The target was the MORN repeat-containing protein from Marseillevirus.

Target sequence: MASLKFLAALKVSTCSGVAELDDYVSQVHLFDSGESQKVPEGILDYHTYATCVLGNRFFANGDNTFFLNKRHLLDGPSDMWESGALMWRTWYRDGEKHGTETQWWCPKRKRMEGRWEDGRKVGEHKRWNRDGWLAETSVYSEDGKTEKYNIYSLSEKDKVVYSAFVKAA

Starting minibinder sequence: MDKLEILKEYISEEHLEKILEMAKENGEVFVFIPLPPVPKDGEEKQLILKVRINKNGEIIDMKVE

The two are predicted to dock like this:
Amino acid sequence: MASLKFLAALKVSTCSGVAELDDYVSQVHLFDSGESQKVPEGILDYHTYATCVLGNRFFANGDNTFFLNKRHLLDGPSDMWESGALMWRTWYRDGEKHGTETQWWCPKRKRMEGRWEDGRKVGEHKRWNRDGWLAETSVYSEDGKTEKYNIYSLSEKDKVVYSAFVKAA
Amino acid sequence: MDKLEILKEYISEEHLEKILEMAKENGEVFVFIPLPPVPKDGEEKQLILKVRINKNGEIIDMKVE
């Protein structure tokens, strides 16, 4: 049986709208145990949860897959694929970015990761170079303003090259 | 010498644009740039270029400590 991790590239190029959704769904399971959304007990993967419990509709269009809720808004992971590999995942809730956004250089090598709440960046956003070394961080306040920004060395792991910050009141 | 041209020797244009946007959003920003260590009393002393930038993108203080 095919691994859930290999499913997104199959038939993605043949799924171009609602009319092909059922055929695509039968061949694709998308579950990332490292990603933010939990699936209720007794449900095998997120795709089953989203489509059978939440009533969301799964779509594939070119290299992109996503879910729409009953109001036709993004709700769940919105993914971009290259050659069968997940390269970019953004979690949405009712049309707004909400949860983790992650980009990869390749499987198992993150390029960028950060968290959103209702369309605003929050907390720490990180960027890594291709070698897996932290290259850049930004820290956002709850109102979405950048509070701190660090650039790291490409030749000495975890060494700050410079930082920019605002003073606390 | 132009303080901005000094700063550009350490910070890429892309990153400087982000720093200037931080200053505009927050009123001012402080930038700390560790410099290559210098010998002092048998040890290496870490020097830091410290820059203070106002909301208009003007460097209002620049010093090494």
């Amino acid at each position: 049986m095919a691994s859930l991790k290999f499913l997104a590239a199959l038939k993605v190029s043949t799924c171009s709208g609602v009319a092909e959704l059922d055929d695509y769904v039968s061949q694709v399971h998308l579950f990332d145990s490292g990603e933010s959304q939990k699936v209720p007990e007794g449900i095998l993967d997120y795709h089953t949860y989203a489509t059978c419990v939440l009533g969301n509709r799964f779509f594939a269009n070119g290299d992109n897959t996503f879910f729409l809720n009953k109001r036709h808004l993004l709700d769940g992971p919105s993914d971009m694929w290259e050659s069968g590999a997940l390269m970019w995942r953004t979690w949405y809730r009712d049309g707004e970015k909400h949860g983790t956004e992650t980009q990869w250089w390749c499987p198992k090598r993150k390029r960028m990761e950060g968290r959103w709440e209702d369309g605003r960046k929050v907390g720490e956003h990180k960027r890594w170079n291709r070698d897996g070394w932290l290259a850049e961080t930004s820290v956002y306040s709850e109102d979405g303003k950048t509070e701190k920004y660090n650039i790291y060395s490409l030749s000495e792991k975890d060494k700050v090259v410079y930082s920019a910050f605002v003073k606390a009141a | 010498m132009d303080k901005l041209e000094i700063l550009k020797e350490y910070i890429s244009e892309e990153h400087l644009e982000k720093i200037l946007e931080m200053a505009k959003e927050n009123g001012e920003v402080f930038v700390f740039i560790p410099l290559p260590p210098v010998p002092k009393d048998g040890e290496e002393k870490q020097l830091i270029l410290k820059v203070r930038i106002n909301k208009n993108g003007e460097i209002i203080d620049m010093k090494v400590e």

All structures and changes in binding described here were predicted by computation, and none was measured.

## Candidate 1: F30E

F30, in the binder's first strand, formed a backbone-to-backbone hydrogen bond with the target's F165 and packed against both F165 and K167. With F30E, the design was predicted to bind more weakly. No reliable model of the complex emerged. Glutamate might have paired with the target's lysine, but placing a charge against an aromatic ring probably cost more than such a pairing could repay. The starting design remained the current lead.

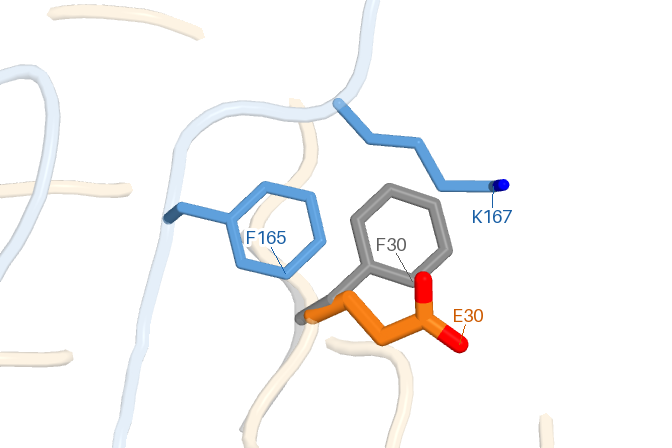
F30E near the target's F165 and K167, with the old side chain in gray, the new one in orange and target residues in blue, as in all the close-ups. In every panel, a dashed line is a polar contact in that particular model; only those that persist from model to model count as bonds in the text.

## Candidate 2: F30N

F30N put a small, neutral amide in place of the same ring, which lay against the target's F165 and K167. Predicted binding was about the same, and the mutation was not kept. N30 preserved the backbone hydrogen bond and the packing with F165 but lost touch with K167. Evidently neither an aromatic ring nor the K167 contact was indispensable here.

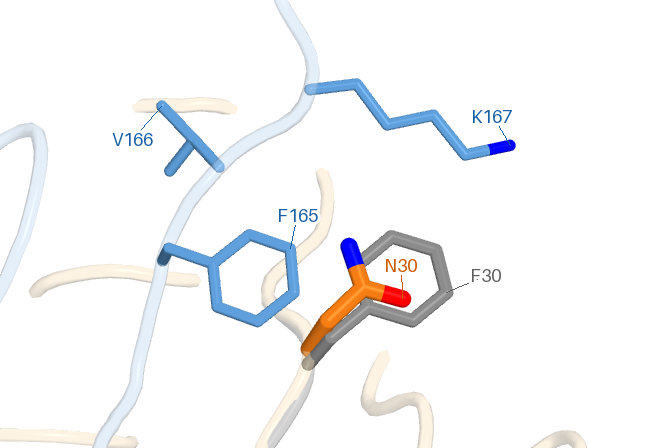
F30N with the target's F165, V166 and K167.

## Candidate 3: N26L

N26, in the binder's second helix, hydrogen-bonded to the backbone of the target's T146 and rested against V166. The N26L candidate was predicted to bind more weakly than the current lead, and its placement on the target was uncertain. Leucine is close to asparagine in size, but its side chain cannot form hydrogen bonds, so it likely left the target's loop without a polar partner.

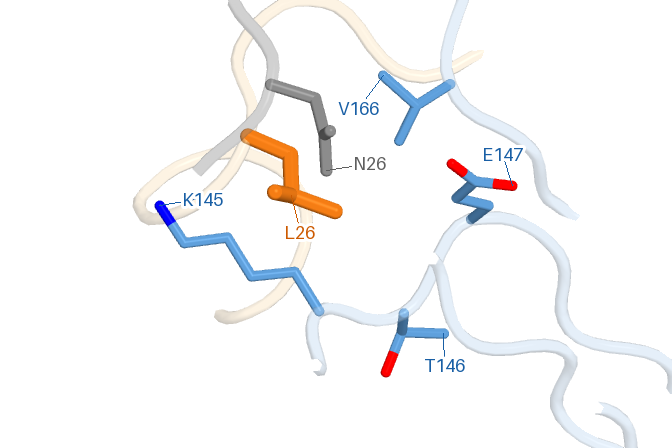
N26L with the target's K145, T146, E147 and V166.

## Candidate 4: F30T

F30T replaced the binder's ring beside the target's F165 and K167 with threonine, a residue common in strands. Weaker binding was predicted, with no dependable pose to inspect. Since asparagine had been tolerated, small size and polarity alone were poor explanations. Threonine branches immediately next to the backbone, and that shape may have fitted badly against the target's F165.

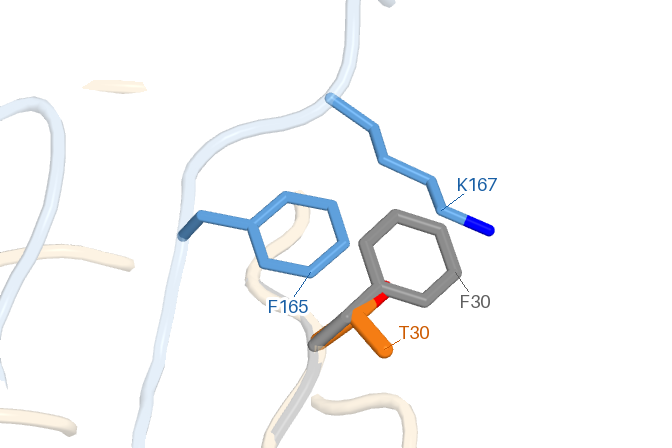
F30T with the target's F165 and K167.

## Candidate 5: K18R+M22K

Both mutations fell in the binder's second helix. K18 made a salt bridge with the target's E136, hydrogen-bonded to S138 and packed on Y149, while M22 lay among the target's T146, K148, A164 and F165. The pair was predicted to bind more weakly, and the complex could not be modelled with confidence. Arginine preserved a charge, whereas M22K introduced one into a closely packed site near the target's K148. That made M22K the likelier cause, although the two were not tested separately.

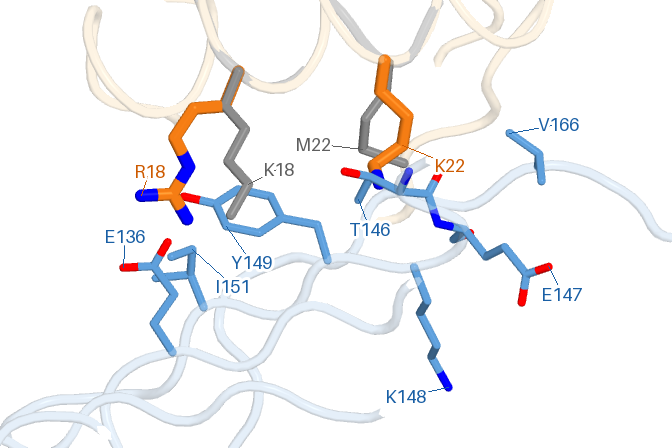
K18R+M22K, laid onto the earlier design's pose, with the target's E136, T146, E147, K148, Y149, I151 and V166.

## Candidate 6: H15L

H15, also in the binder's second helix, packed against the target's Y149, I151 and Y162 and hydrogen-bonded to Y162. H15L led to a prediction of weaker binding and left the binding arrangement unresolved. Leucine might seem suited to such hydrophobic neighbours, but histidine offered both a flat ring to lay against tyrosines and nitrogens for hydrogen bonding. Losing that combination probably outweighed the added hydrophobicity.

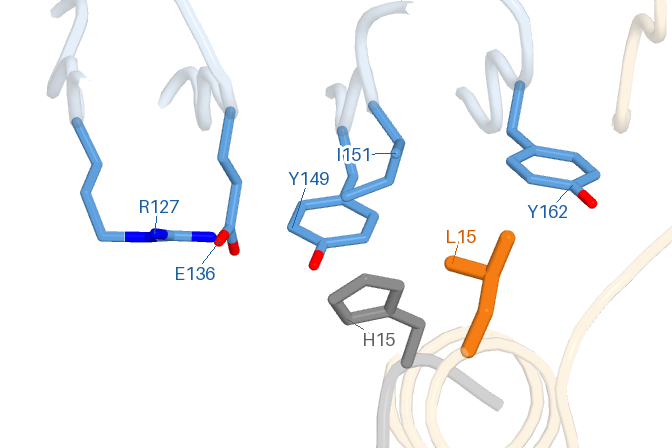
H15L with the target's R127, E136, Y149, I151 and Y162.

## Candidate 7: D61E

D61, in the binder's fifth strand, had no persistent contact with the target. Lengthening it through D61E left predicted binding essentially unchanged. E61 also stayed clear of the target, as was reasonable for a conservative swap away from the interface. The starting design was still the current lead.

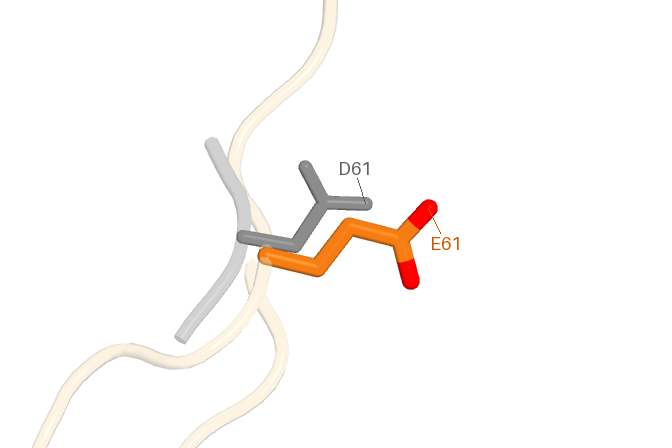
D61E, with no target residue near enough to be drawn.

## Candidate 8: F32H

F32, in the binder's first strand, shared a backbone hydrogen bond with the target's S163 and packed on F165. The F32H candidate was predicted to bind more tightly and became the current lead. H32 kept both interactions, and elsewhere the binder's M22 gained contact with the target's Y149. The contacts at position 32 did not themselves explain the gain. A smaller, more polar ring may have suited the neighbourhood of the serine, or let the binder settle a little differently.

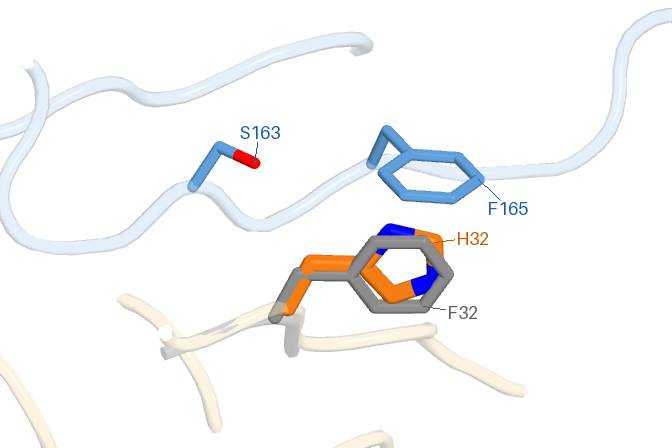
F32H with the target's S163 and F165.

## Candidate 9: F30I

F30I was made in the new lead, where the binder's F30 still paired with the target's F165 and touched K167. This candidate was predicted to bind more weakly, and no trustworthy pose was found. Isoleucine shares threonine's branch next to the backbone, so shape was again a possible cause. Being hydrophobic and well suited to strands was apparently not enough.

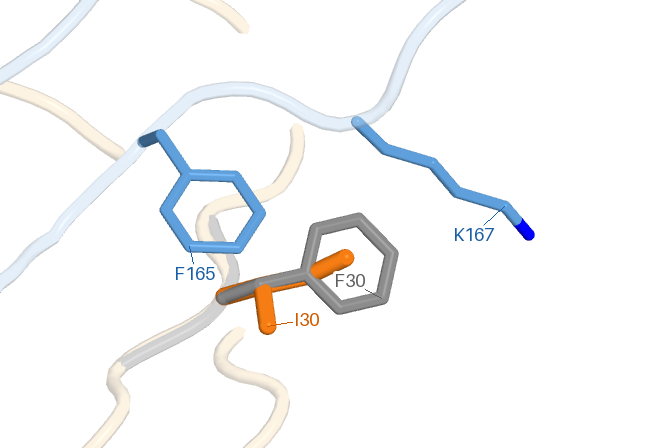
F30I with the target's F165 and K167.

## Candidate 10: I19F+F30M

I19, in the binder's second helix, packed on the target's Y149 and A164, and F30 lay against the target's F165 and K167. Together, I19F+F30M were predicted to bind much more weakly. The model gave no clear position for the binder. A phenylalanine at 19 may have crowded the space between helix and target sheet, and a flexible methionine at 30 may have packed less well than the ring. The loss could not be assigned to either alone.

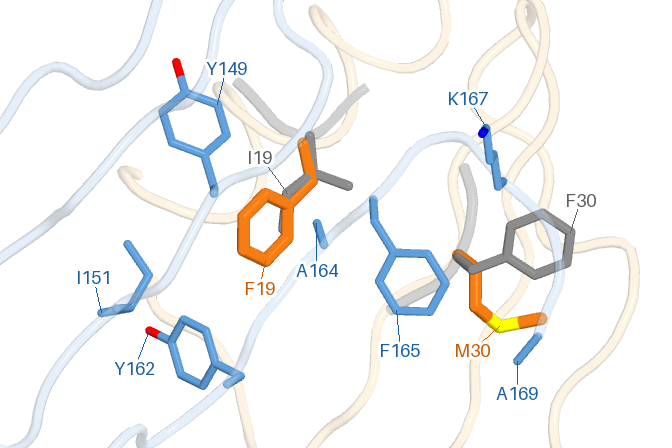
I19F+F30M with the target's Y149, I151, Y162, A164, F165, K167 and A169.

## Candidate 11: F30L

F30L substituted leucine for the binder's ring next to the target's F165 and K167. Predicted binding was again weaker, with an uncertain pose. Leucine has no branch beside the backbone, so branching could not account for every loss at this position. Phenylalanine and the tolerated asparagine both carry a flat group just beyond their first side-chain carbon, which may have been the relevant feature, though no contacts were available to confirm it.

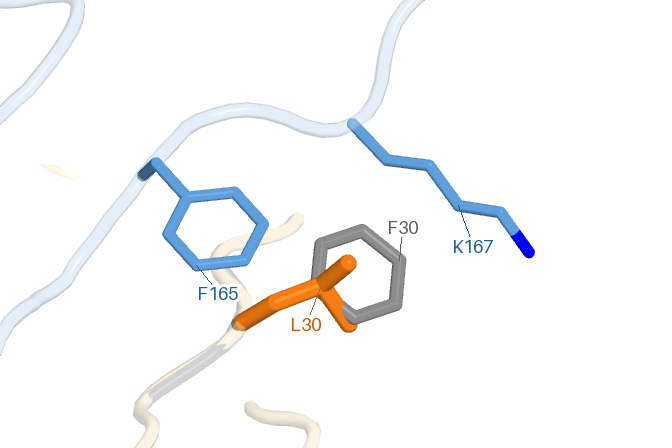
F30L with the target's F165 and K167.

## Candidate 12: H32L

The binder's H32 made the backbone hydrogen bond to the target's S163 and packed on F165. With H32L, the design was predicted to bind more weakly, so histidine stayed. L32 retained both interactions, leaving the difference unexplained by contacts alone. Since histidine had now outperformed both phenylalanine and leucine, the site seemed to prefer a compact, polar ring to a purely hydrophobic side chain.

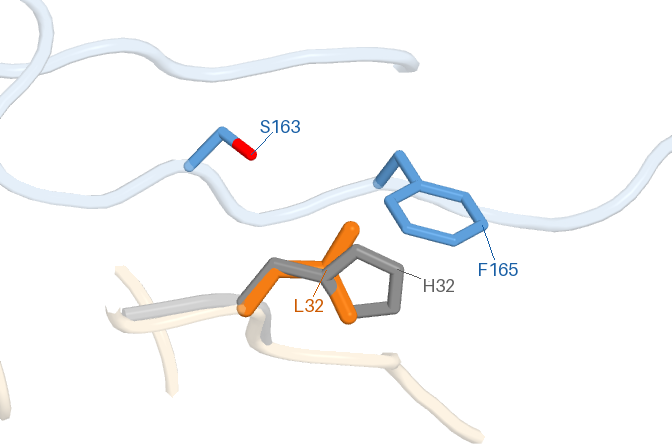
H32L with the target's S163 and F165.

## Candidate 13: K18W

In the current lead, the binder's K18 formed a salt bridge with the target's E136 and packed on Y149. K18W was predicted to weaken binding. The tryptophan touched both of those target residues, but the salt bridge was gone and no hydrogen bond replaced it. Lysine can pack with its hydrocarbon stem while its charged tip reaches for polar partners, and a bulky, rigid ring probably served this partly polar site less well.

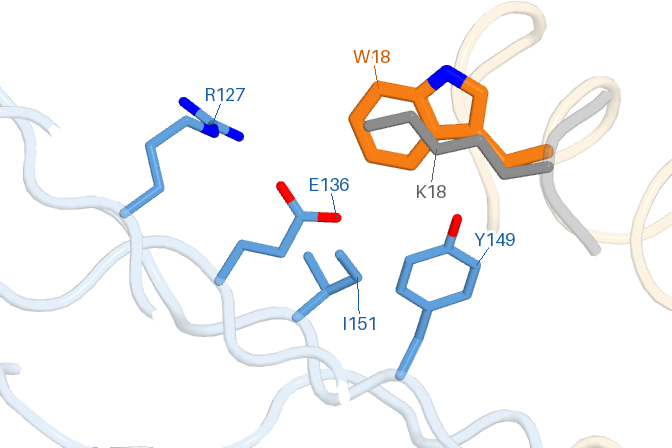
K18W with the target's R127, E136, Y149 and I151.

## Candidate 14: I11A+F30W

I11, in the loop before the binder's second helix, packed on the target's Y162, while F30 contacted the target's F165 and K167. Much weaker binding was predicted for I11A+F30W, and no convincing complex was obtained. Alanine would have removed most of the side chain resting on the tyrosine, and tryptophan may have been too large for position 30. Either mutation, or both, could have been responsible.

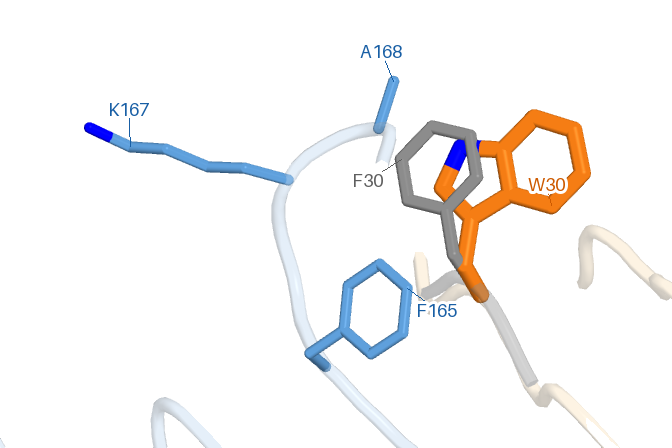
The F30W mutation of I11A+F30W, with the target's F165, K167 and A168.

## Candidate 15: I19L

I19L exchanged the binder's isoleucine, packed against the target's Y149 and A164, for its isomer. The candidate was predicted to bind about as tightly as the current lead and was not carried forward. L19 kept Y149 but lost A164, while the binder's E25 gained packing against the target's K145. The position appeared to accept another aliphatic side chain of the same size, with small adjustments along the helix.

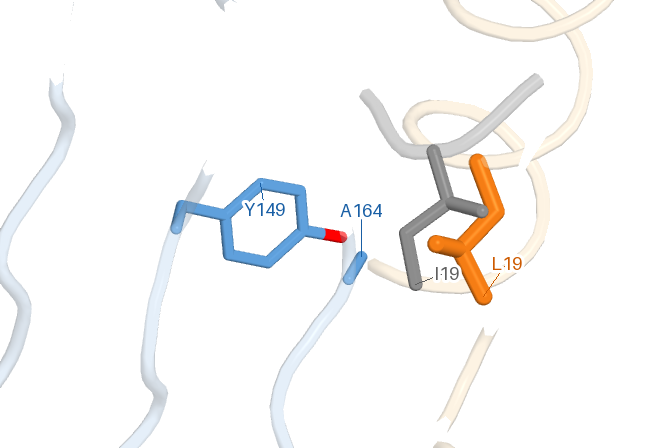
I19L with the target's Y149 and A164.

## Candidate 16: Y10V

Y10, in the binder's first helix, only grazed the target's Y162. Y10V made no appreciable difference to predicted binding and was set aside. V10 had no lasting contact with the target. Farther away, the binder's K18 gave up its salt bridge with the target's E136 and instead hydrogen-bonded to and packed on T146. This suggested that the tyrosine contributed little and that the lysine could change partners at little cost.

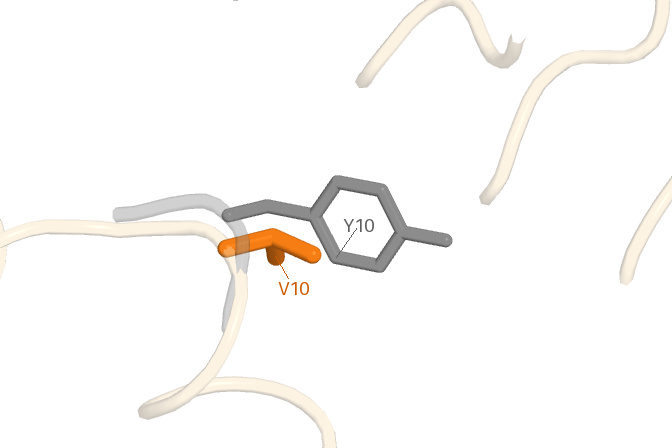
Y10V, with no target residue close enough to appear.

## Candidate 17: N26T

N26T shortened the binder side chain that hydrogen-bonded to the backbone of the target's T146 and packed on V166. It was predicted to bind more weakly, and its pose remained in doubt. Threonine can form hydrogen bonds, but its hydroxyl sits closer to the main chain than asparagine's amide does. Taken with N26L, the result implied that this site needed a polar group with the right reach and direction.

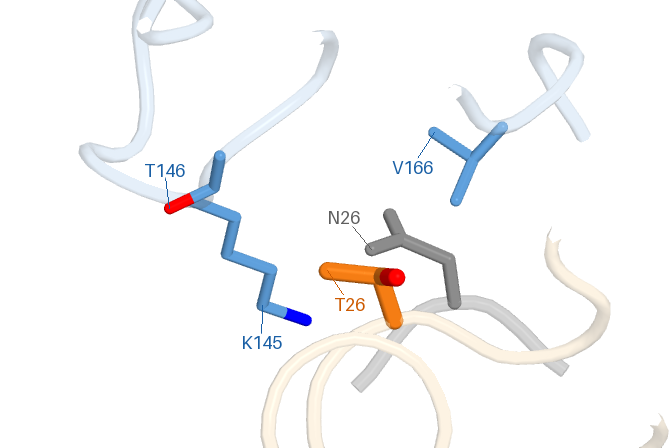
N26T with the target's K145, T146 and V166.

## Candidate 18: S12K+E25D

S12, in the binder's loop, brushed the target's Y162, and E25, in the second helix, used its backbone to hydrogen-bond to the target's K145. The S12K+E25D candidate was predicted to bind more tightly and became the current lead, keeping F32H.

K12 made a hydrogen bond from its backbone to the target's Y162, and D25 kept the bond to K145 while also packing against it. The binder's K18 left the target's E136, hydrogen-bonded to Y140 and packed on T146. The helix may have become better seated at both ends, but neither mutation could be credited individually.

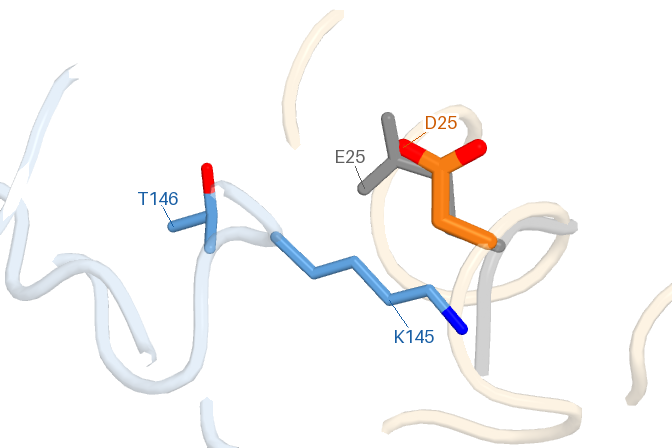
The E25D mutation of S12K+E25D, with the target's K145 and T146.

## Candidate 19: P34F

P34, in the binder's first strand, made only glancing contact with the target's V160 and V161. Tighter binding was predicted for P34F, which became the current lead. F34 packed on both valines and formed a backbone-to-backbone hydrogen bond with the target's V161. Proline lacks the backbone NH that strand pairing uses, so replacing it probably allowed the pairing to extend, while the ring covered a hydrophobic patch. How much each effect contributed was not established.

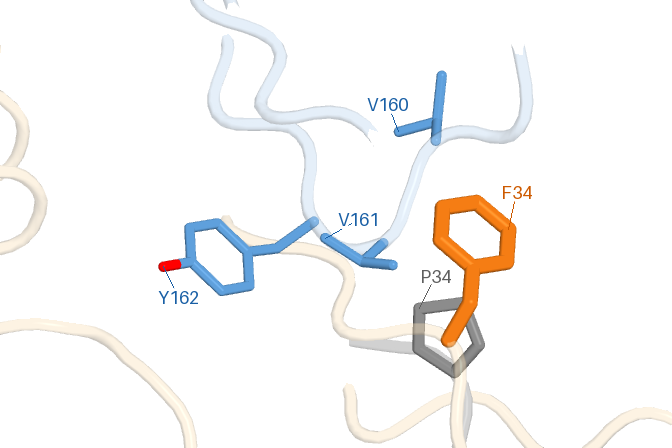
P34F with the target's V160, V161 and Y162.

## The final design and the target's preferences

The best design carried S12K+E25D+F32H+P34F. It was predicted to bind much more tightly than the starting design, with a confidently modelled interface.

Final sequence: MDKLEILKEYIKEEHLEKILEMAKDNGEVFVHIFLPPVPKDGEEKQLILKVRINKNGEIIDMKVE

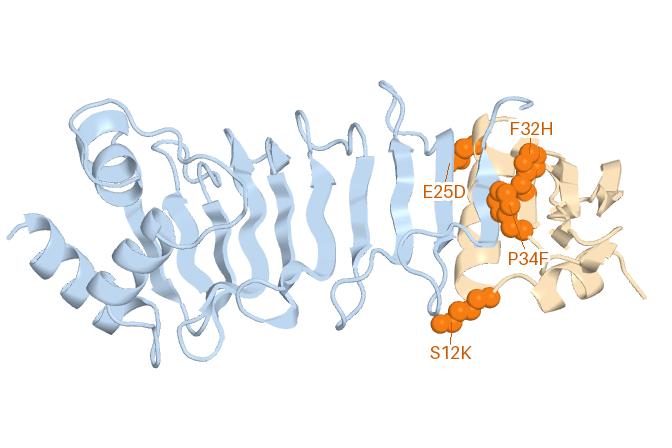
The whole final complex, with the target in pale blue, the binder in pale orange and the side chains that differ from the start as orange spheres.

The predictions favored a binder strand running alongside the target's, with the backbones of binder residues 30, 32 and 34 hydrogen-bonded to the target's F165, S163 and V161, respectively. The binder's V29 and I33 added hydrophobic packing. Position 34 did better with phenylalanine than proline, and position 32 did best with histidine. Position 30 was selective: asparagine matched phenylalanine, but glutamate, threonine, isoleucine and leucine each weakened predicted binding.

They also favored a helix lying across the target's Y149, I151, Y162 and A164. On the binder, this meant a hydrogen-bonding ring at 15, a medium-sized aliphatic residue at 19 and asparagine at 26 to reach the backbone of the target's T146. A flexible lysine suited binder position 18, although its salt bridge to the target's E136 was dispensable. K12 and D25 were favored as a pair. I11 and M22 were best retained as hydrophobic contacts, though they were changed only alongside other mutations.

The main things to avoid, by these predictions, were hydrophobic replacements for the binder's polar H15, K18, N26 and H32, a shorter polar side chain at 26, and a proline where the strand could continue pairing with the target.